# Side-chain requirements of a nanobody designed against ClpS

The target is the bacterial ATP-dependent Clp protease adapter protein ClpS: MGVSDTATRTQPRTQTRTPPQYKVLLLNDDYTPMDFVVEVLMRFFGKSELEAVRVMLEVHHAGVGVAGVYPFEIAETKVAQVTRAAQQAEYPLQCTLEPE

The starting binder is a nanobody (VHH): EVQLLESGGGEVQPGGSLRLSCAASGFTSSILSMSWYRQAPGKQREWVSVIIDGIYTRYAESVKGRFTISRDNAKNTLYLQMSSLRAEDTAVYYCTSVVRVGSGPLDLREYWGQGTLVTVKP

A model of the two together, with the target as the first chain:
Amino acid sequence: MGVSDTATRTQPRTQTRTPPQYKVLLLNDDYTPMDFVVEVLMRFFGKSELEAVRVMLEVHHAGVGVAGVYPFEIAETKVAQVTRAAQQAEYPLQCTLEPE
Amino acid sequence: EVQLLESGGGEVQPGGSLRLSCAASGFTSSILSMSWYRQAPGKQREWVSVIIDGIYTRYAESVKGRFTISRDNAKNTLYLQMSSLRAEDTAVYYCTSVVRVGSGPLDLREYWGQGTLVTVKP
Repeated sequence: MGVSDTATRTQPRTQTRTPPQYKVLLLNDDYTPMDFVVEVLMRFFGKSELEAVRVMLEVHHAGVGVAGVYPFEIAETKVAQVTRAAQQAEYPLQCTLEPE
Repeated sequence: EVQLLESGGGEVQPGGSLRLSCAASGFTSSILSMSWYRQAPGKQREWVSVIIDGIYTRYAESVKGRFTISRDNAKNTLYLQMSSLRAEDTAVYYCTSVVRVGSGPLDLREYWGQGTLVTVKP
């Protein structure tokens, strides 16, 4: 009896056109300036000025904002870029990732 | 300068509804976001909801599904429709606004109203 179809549809590595996606998150704190967050969003996440201000306001009010959604390897690179920039500027801005 | 004036607070029974208003006046041409915060007696102030660019809305988990934020852009008036009110919603509610006061993205100011009291009877 033909049952191979279910196994093929559940696990093909090469059929996934969109690998698992991760949200890159910025967390609010009381010390990182709004303009630095806008700069980070434009520089590392390719946001336009309007988009960067919108995400910054979400972080400022809601405590967390999504800076972008990427495959894991790219998301890790983004977290590292933001973390390094914040450390160099001596701001406590935290950047994390989580599965979408 | 921007001035924010809240209204609509009062006493209500559990399960009841209230609508808060916040009228923005003065230099309002570049309002970027408007928000509600609240502070219960003896507690730290907490964020409730925000509307960004007049269209993007977000809610704290504790109020999601019960509160609705909206803005009349022509009147620069922010609303918070509160329903299914509970005792833990008792607080002073504050309206806030983030405004661009200059020509650059870095010229931002945050303004706060004086608050309006909402009391949900036990």

The site is a helical surface of ClpS. In the starting model, target His61 forms hydrogen bonds with binder Ser33 and Tyr37 and lies against binder Ser35, Trp47 and Val50. The binder's CDR2 loop meets target Arg54, Leu57 and Glu58, while CDR3 reaches target Met34, Asp35, Leu57 and His60. Residues are numbered sequentially along each chain, not by an antibody scheme.

All structures and outcomes are computed rather than measured, with each effect drawn from a comparison of predicted interfaces. Every design is made from and compared with the best one so far, called the working design.

## 1. Y56N

Y56N, in CDR2, leaves the ranking about the same and is not kept. Binder Tyr56 lies against target Arg54 and hydrogen-bonds to it, whereas asparagine only grazes it. The tyrosine's contacts therefore seem to contribute little.

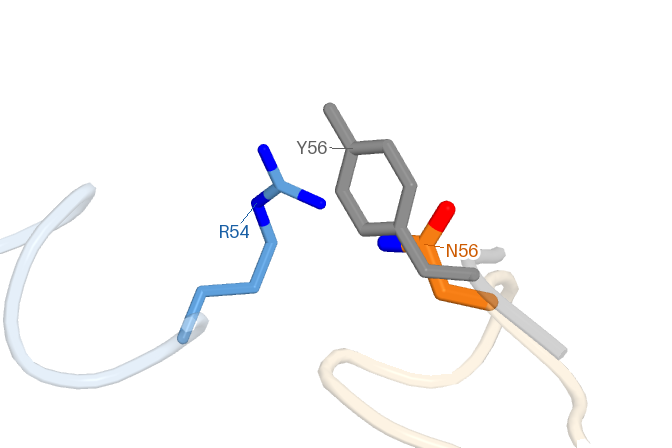
Y56N beside target Arg54, with the old side chain in gray, the new one in orange and the target in blue. Each close-up shows one of several predicted models, with close polar atoms joined by dashes; some don't hold up in repeat predictions, and the text doesn't count them.

## 2. S35Y and R58N

With S35Y and R58N together, computed binding goes down sharply, and the pair is discarded. Binder Ser35 originally sits against target His61, and binder Arg58 forms a salt bridge with target Glu58. The variant cannot be placed reliably. A large ring may crowd His61, but this design alone cannot separate the edits.

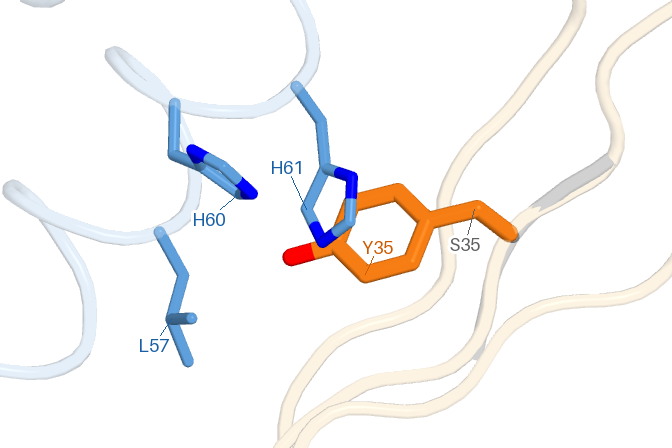
S35Y laid onto the earlier pose, with target Leu57, His60 and His61.

## 3. G104L

G104L strengthens the modelled interaction and enters the working design. Neither residue at this CDR3 position keeps a contact with ClpS. Elsewhere, binder Val98 gains contact with target Met34, and binder Leu106 leaves target Asp35. Replacing a flexible glycine may bias the loop toward a shape that better matches nonpolar surfaces.

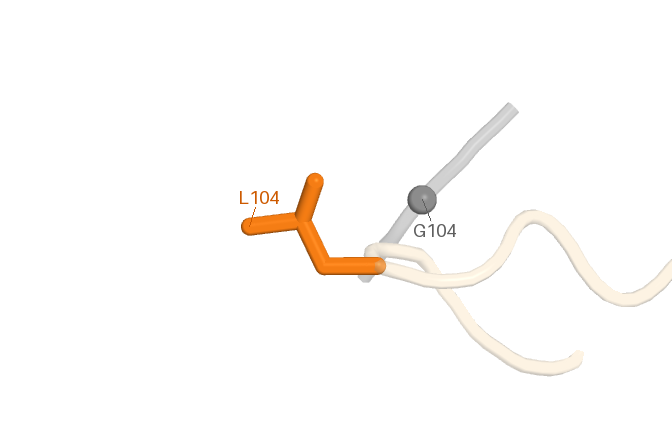
G104L, with the old binder laid onto the new pose and no target residue near enough to draw.

## 4. S103A

Computed binding holds steady with S103A, and the serine stays. Neither side chain engages the target consistently, so this CDR3 hydroxyl appears dispensable.

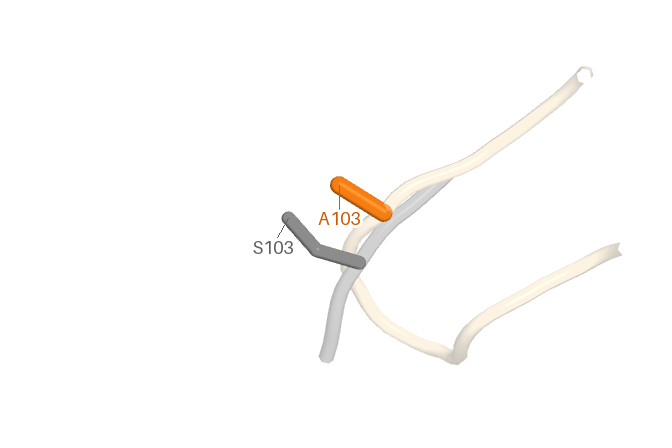
S103A, with no target residue within drawing range.

## 5. V101I

The V101I design ranks level with the working design and is set aside. This CDR3 position makes no lasting target contact with either side chain. Binder Ile52 loses its contact with target Arg54, at no evident cost.

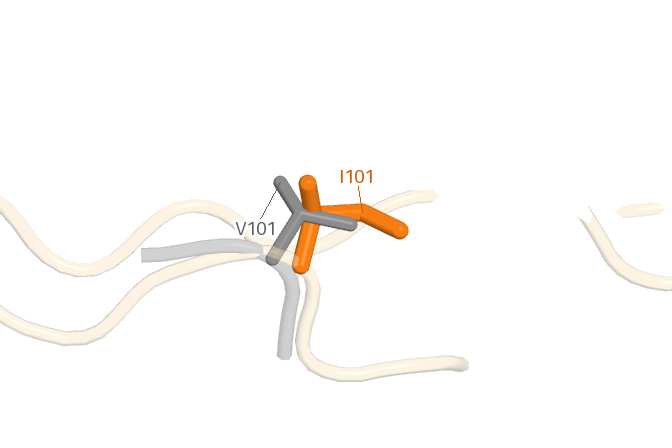
V101I, with no target residue close enough to show.

## 6. I52V

I52V weakens the modelled interaction and is rejected. Binder Ile52, in CDR2, rests against target Arg54 and Leu57, while valine reaches only Arg54. Shortening the side chain by one carbon probably removes useful hydrophobic contact with the leucine.

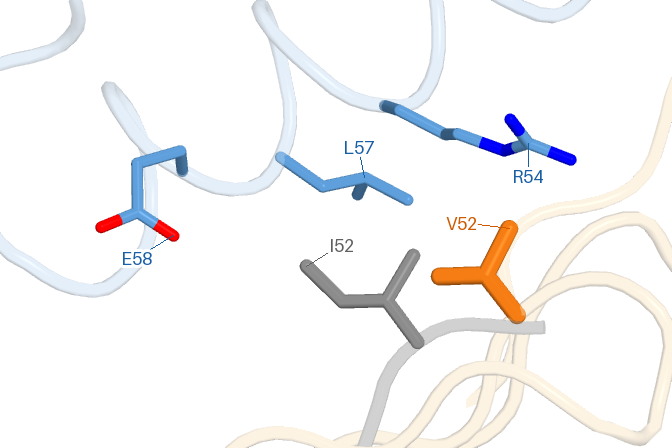
I52V with target Arg54, Leu57 and Glu58.

## 7. E110D

Computed binding goes down with E110D, so the glutamate remains in CDR3. Both acids touch target His60 and hydrogen-bond to it. However, the variant loses the hydrogen bond from binder Ser35 to target His61, along with the contact between binder Val98 and target Met34. The shorter aspartate may hold His60 only by displacing nearby parts of the interface.

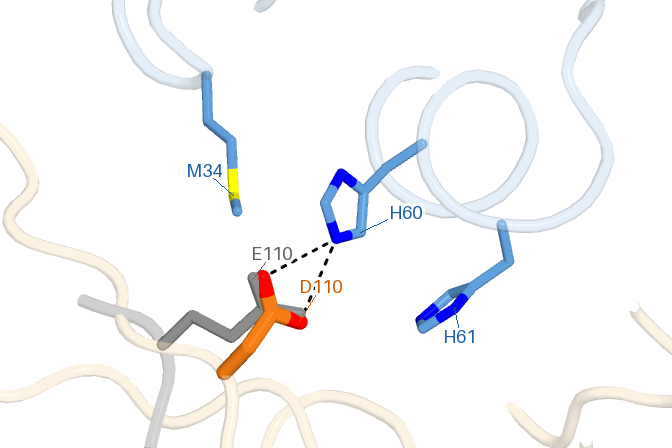
E110D with target Met34, His60 and His61.

## 8. S33Y

The S33Y design ranks far lower and is dropped. Binder Ser33, in CDR1, lies against target Leu57 and hydrogen-bonds to target His61. With tyrosine, no dependable arrangement of the complex emerges. The likely reason is that a space suited to a small hydroxyl side chain cannot hold an aromatic ring.

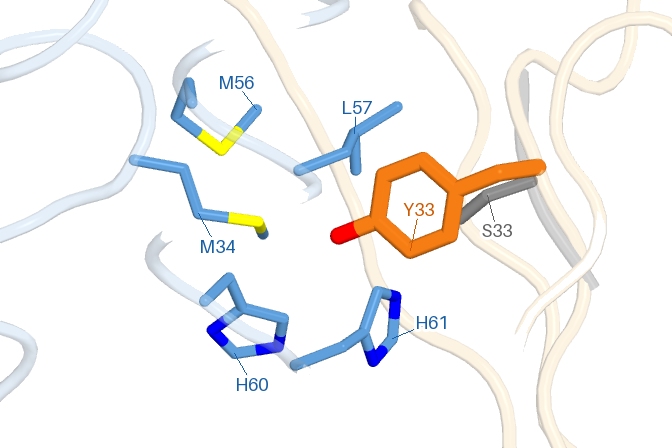
S33Y laid onto the earlier pose, with target Met34, Met56, Leu57, His60 and His61.

## 9. L106F

L106F makes the modelled interaction much weaker and is not retained. Binder Leu106, in CDR3, touches target Val38, and phenylalanine extends that contact to target Met42, Glu49 and Val53. The contacts do not explain the loss. The rigid ring may fit this surface awkwardly despite touching more of it.

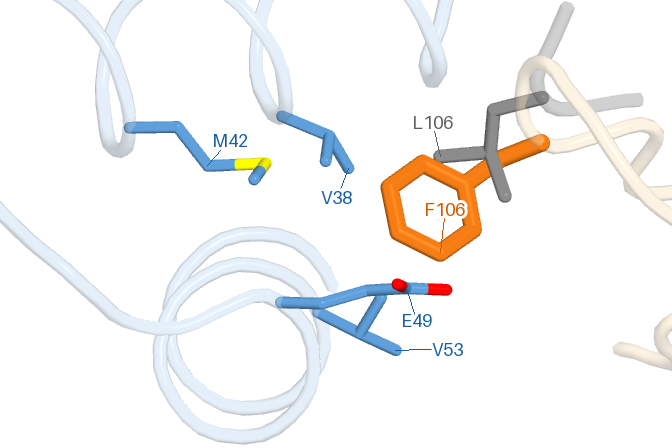
L106F with target Val38, Met42, Glu49 and Val53.

## 10. R58N

R58N alone leaves computed binding essentially unchanged, and the working design keeps arginine. The salt bridge from this CDR2 position to target Glu58 becomes a hydrogen bond, suggesting that a neutral polar partner suffices. This points to S35Y as the likely cause of the drop in design 2, although that design lacks G104L.

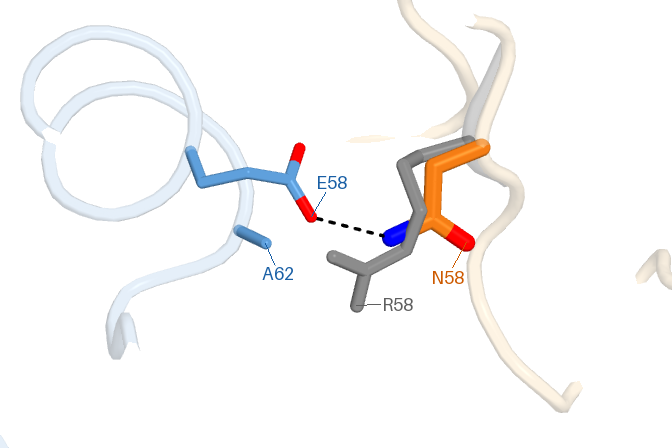
R58N with target Glu58 and Ala62.

## 11. S35I and V98I

Combining S35I with V98I sends the design far down the ranking, and neither is kept. In the working design, binder Ser35 hydrogen-bonds to target His61, and binder Val98 contacts target Met34 and Leu57. The variant's placement is uncertain. Both edits add bulk and S35I also removes a hydroxyl, so crowding or lost hydrogen bonding could be responsible.

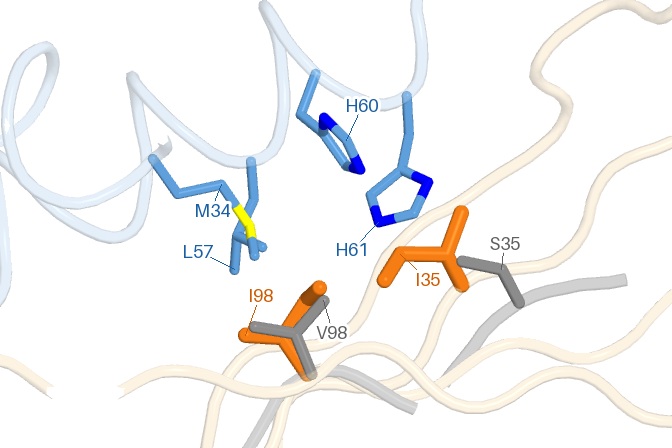
V98I and S35I with target Met34, Leu57, His60 and His61.

## 12. T57I

Computed binding goes up with T57I, which joins G104L in the working design. Neither threonine nor isoleucine at this CDR2 position maintains contact with ClpS, so the contacts leave the gain unexplained. An effect on the binder's own local structure is possible.

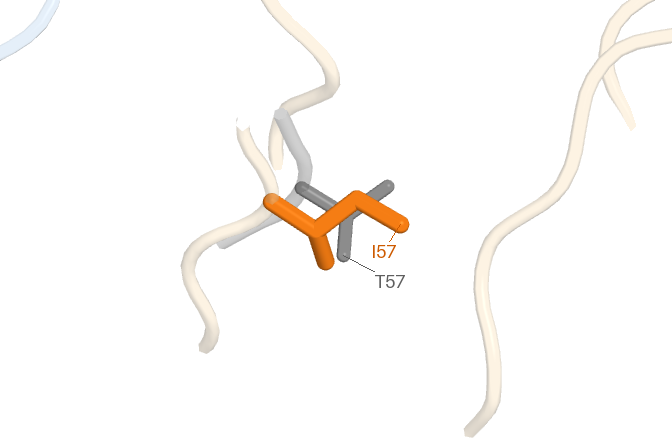
T57I, with no target residue near enough to draw.

## 13. S33V and L108K

Under S33V and L108K, the modelled interaction gets much weaker, and both are discarded. Beforehand, binder Ser33 contacts target Leu57 and His61, and binder Leu108, in CDR3, lies against target Met34. Afterwards, the complex has no trustworthy geometry. Valine cannot supply serine's hydrogen bond to His61, and lysine brings charge to a nonpolar contact, so either edit could be harmful.

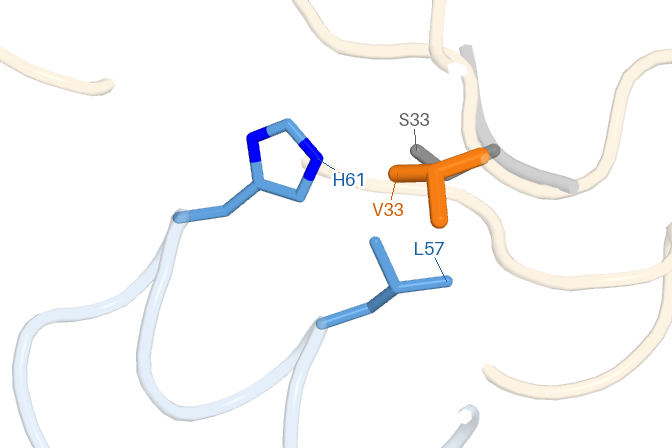
S33V laid onto the earlier pose, with target Leu57 and His61.

## 14. S30G and V98T

The design carrying S30G and V98T ranks far lower and is rejected. Binder position 30, in CDR1, has no stable target contact in either form. Threonine at binder position 98 keeps target Leu57 but loses Met34. Binder Ser33 also loses its hold on target Leu57 and His61, and a new salt bridge between binder Arg100 and target Glu49 does not compensate. A hydroxyl may suit the hydrophobic patch poorly, or glycine may loosen CDR1.

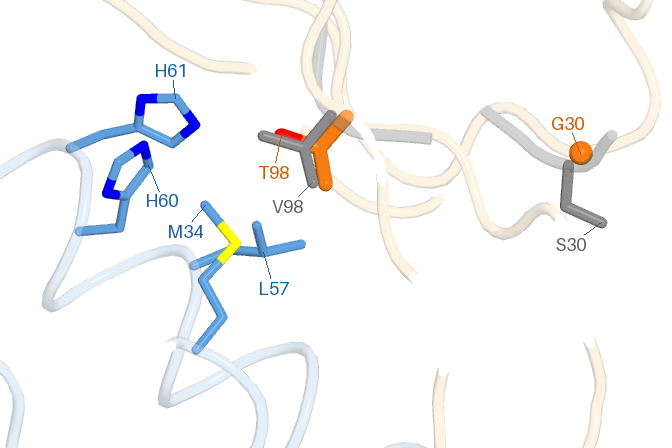
V98T and S30G with target Met34, Leu57, His60 and His61.

## 15. I55T and L104G

I55T with L104G lowers computed binding greatly, leaving the working design as it is. Neither position consistently touches the target before or after. Binder Tyr56 gains contact and a hydrogen bond with target Glu58, and binder Leu106 returns to target Asp35. That return fits a reversal of the loop change inferred in design 3, but I55T, in CDR2, may share in the loss.

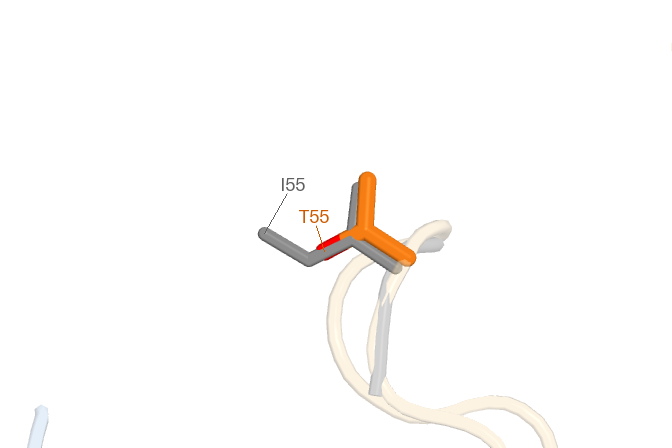
I55T, with no target residue within drawing range.

## 16. I52V and R58M

The modelled interaction is far weaker with I52V and R58M, and the pair is dropped. Binder Ile52 contacts target Arg54, Leu57 and Glu58, whereas valine only brushes Leu50 and Leu57. Binder Met58 lies against target Glu58, which the arginine touches only lightly in the working design.

The whole binder also shifts. Its Leu32 settles on target Glu49, Leu50 and Val53, while its Ser33 leaves target Leu57 and both Ser33 and Tyr37 lose their hydrogen bonds to target His61. The new contacts apparently cannot replace those lost. I52V is already unfavorable alone, but the share of R58M is unresolved.

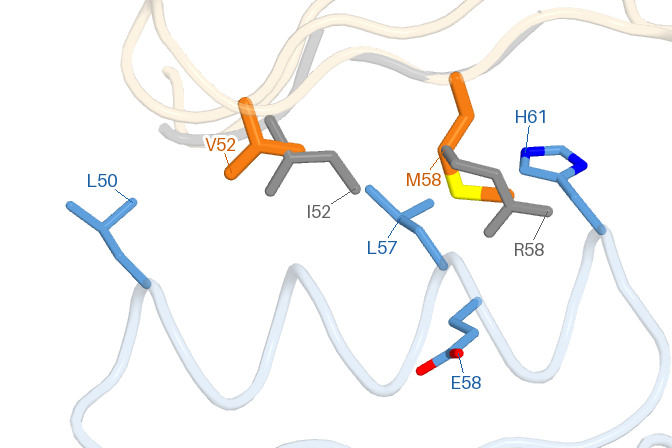
I52V and R58M, with the old binder laid onto the new pose, beside target Leu50, Leu57, Glu58 and His61.

## 17. D53L and P105K

D53L and P105K together raise computed binding, and both enter the working design. Binder Asp53, in CDR2, scarcely reaches target Arg54, whereas leucine lies against both Leu50 and Arg54. Binder position 105 has no persistent target contact in either form, though nearby Arg100 gains a salt bridge with target Glu49. Leucine plausibly suits the nonpolar surface of Leu50 and the aliphatic stem of Arg54, while removing proline may let CDR3 adjust. Neither edit can be credited separately.

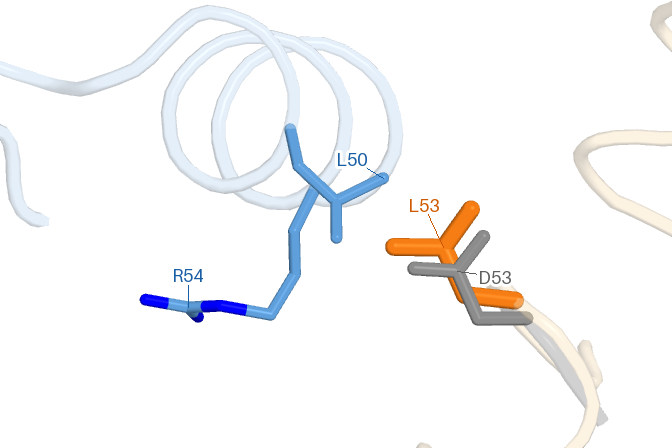
D53L with target Leu50 and Arg54.

## 18. V98S

V98S ranks lower and is not adopted. Binder Val98 spans target Met34 and Leu57, but serine makes only a glancing contact with target His61. Binder Ser33 and Glu110 also stop resting against target Leu57 and His60, respectively. A small polar residue probably leaves the hydrophobic patch poorly covered, which agrees with the threonine in design 14.

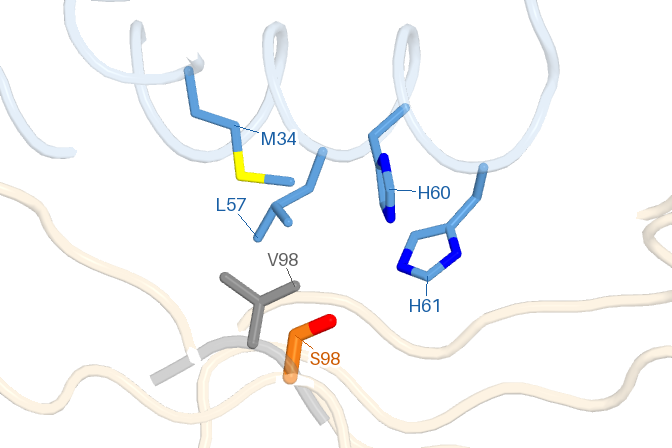
V98S with target Met34, Leu57, His60 and His61.

## The resulting design and the needs of the site

Design 17 is the best overall, carrying D53L, T57I, G104L and P105K. It ranks far higher than the start, and its interface is predicted with confidence.

Its sequence is: EVQLLESGGGEVQPGGSLRLSCAASGFTSSILSMSWYRQAPGKQREWVSVIILGIYIRYAESVKGRFTISRDNAKNTLYLQMSSLRAEDTAVYYCTSVVRVGSLKLDLREYWGQGTLVTVKP

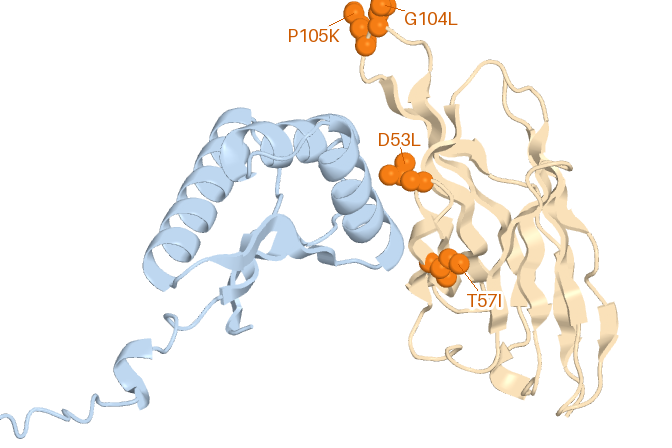
The final complex, with ClpS in pale blue, the binder in pale orange and side chains that differ from the start as orange spheres.

The predictions favor a close fit around target His61, with hydrogen bonds from binder Ser33 and Tyr37 and nonpolar contact from Trp47 and Val50. Small serines are preferred at binder positions 33 and 35, where every design with a larger residue fares much worse, although only S33Y is tested alone. Opposite target His60, binder position 110 does better with the reach of glutamate than with aspartate.

Around this center, the models favor aliphatic side chains of suitable size: binder Ile52 on target Leu57, Val98 across Met34 and Leu57, Leu108 on Met34, and Leu106 on Val38. Binder Leu53 extends the coverage to target Leu50 and is favored together with Lys105, in a design where binder Arg100 pairs with target Glu49. Binder Ile57 and Leu104 help without lasting target contact, while positions 56 and 58 each tolerate asparagine.

The predictions argue against crowding target His61, shortening binder Ile52, making position 98 polar or placing phenylalanine at 106. Extra bulk at binder position 98 and charge at 108 are also suspect, on the weaker evidence of paired edits.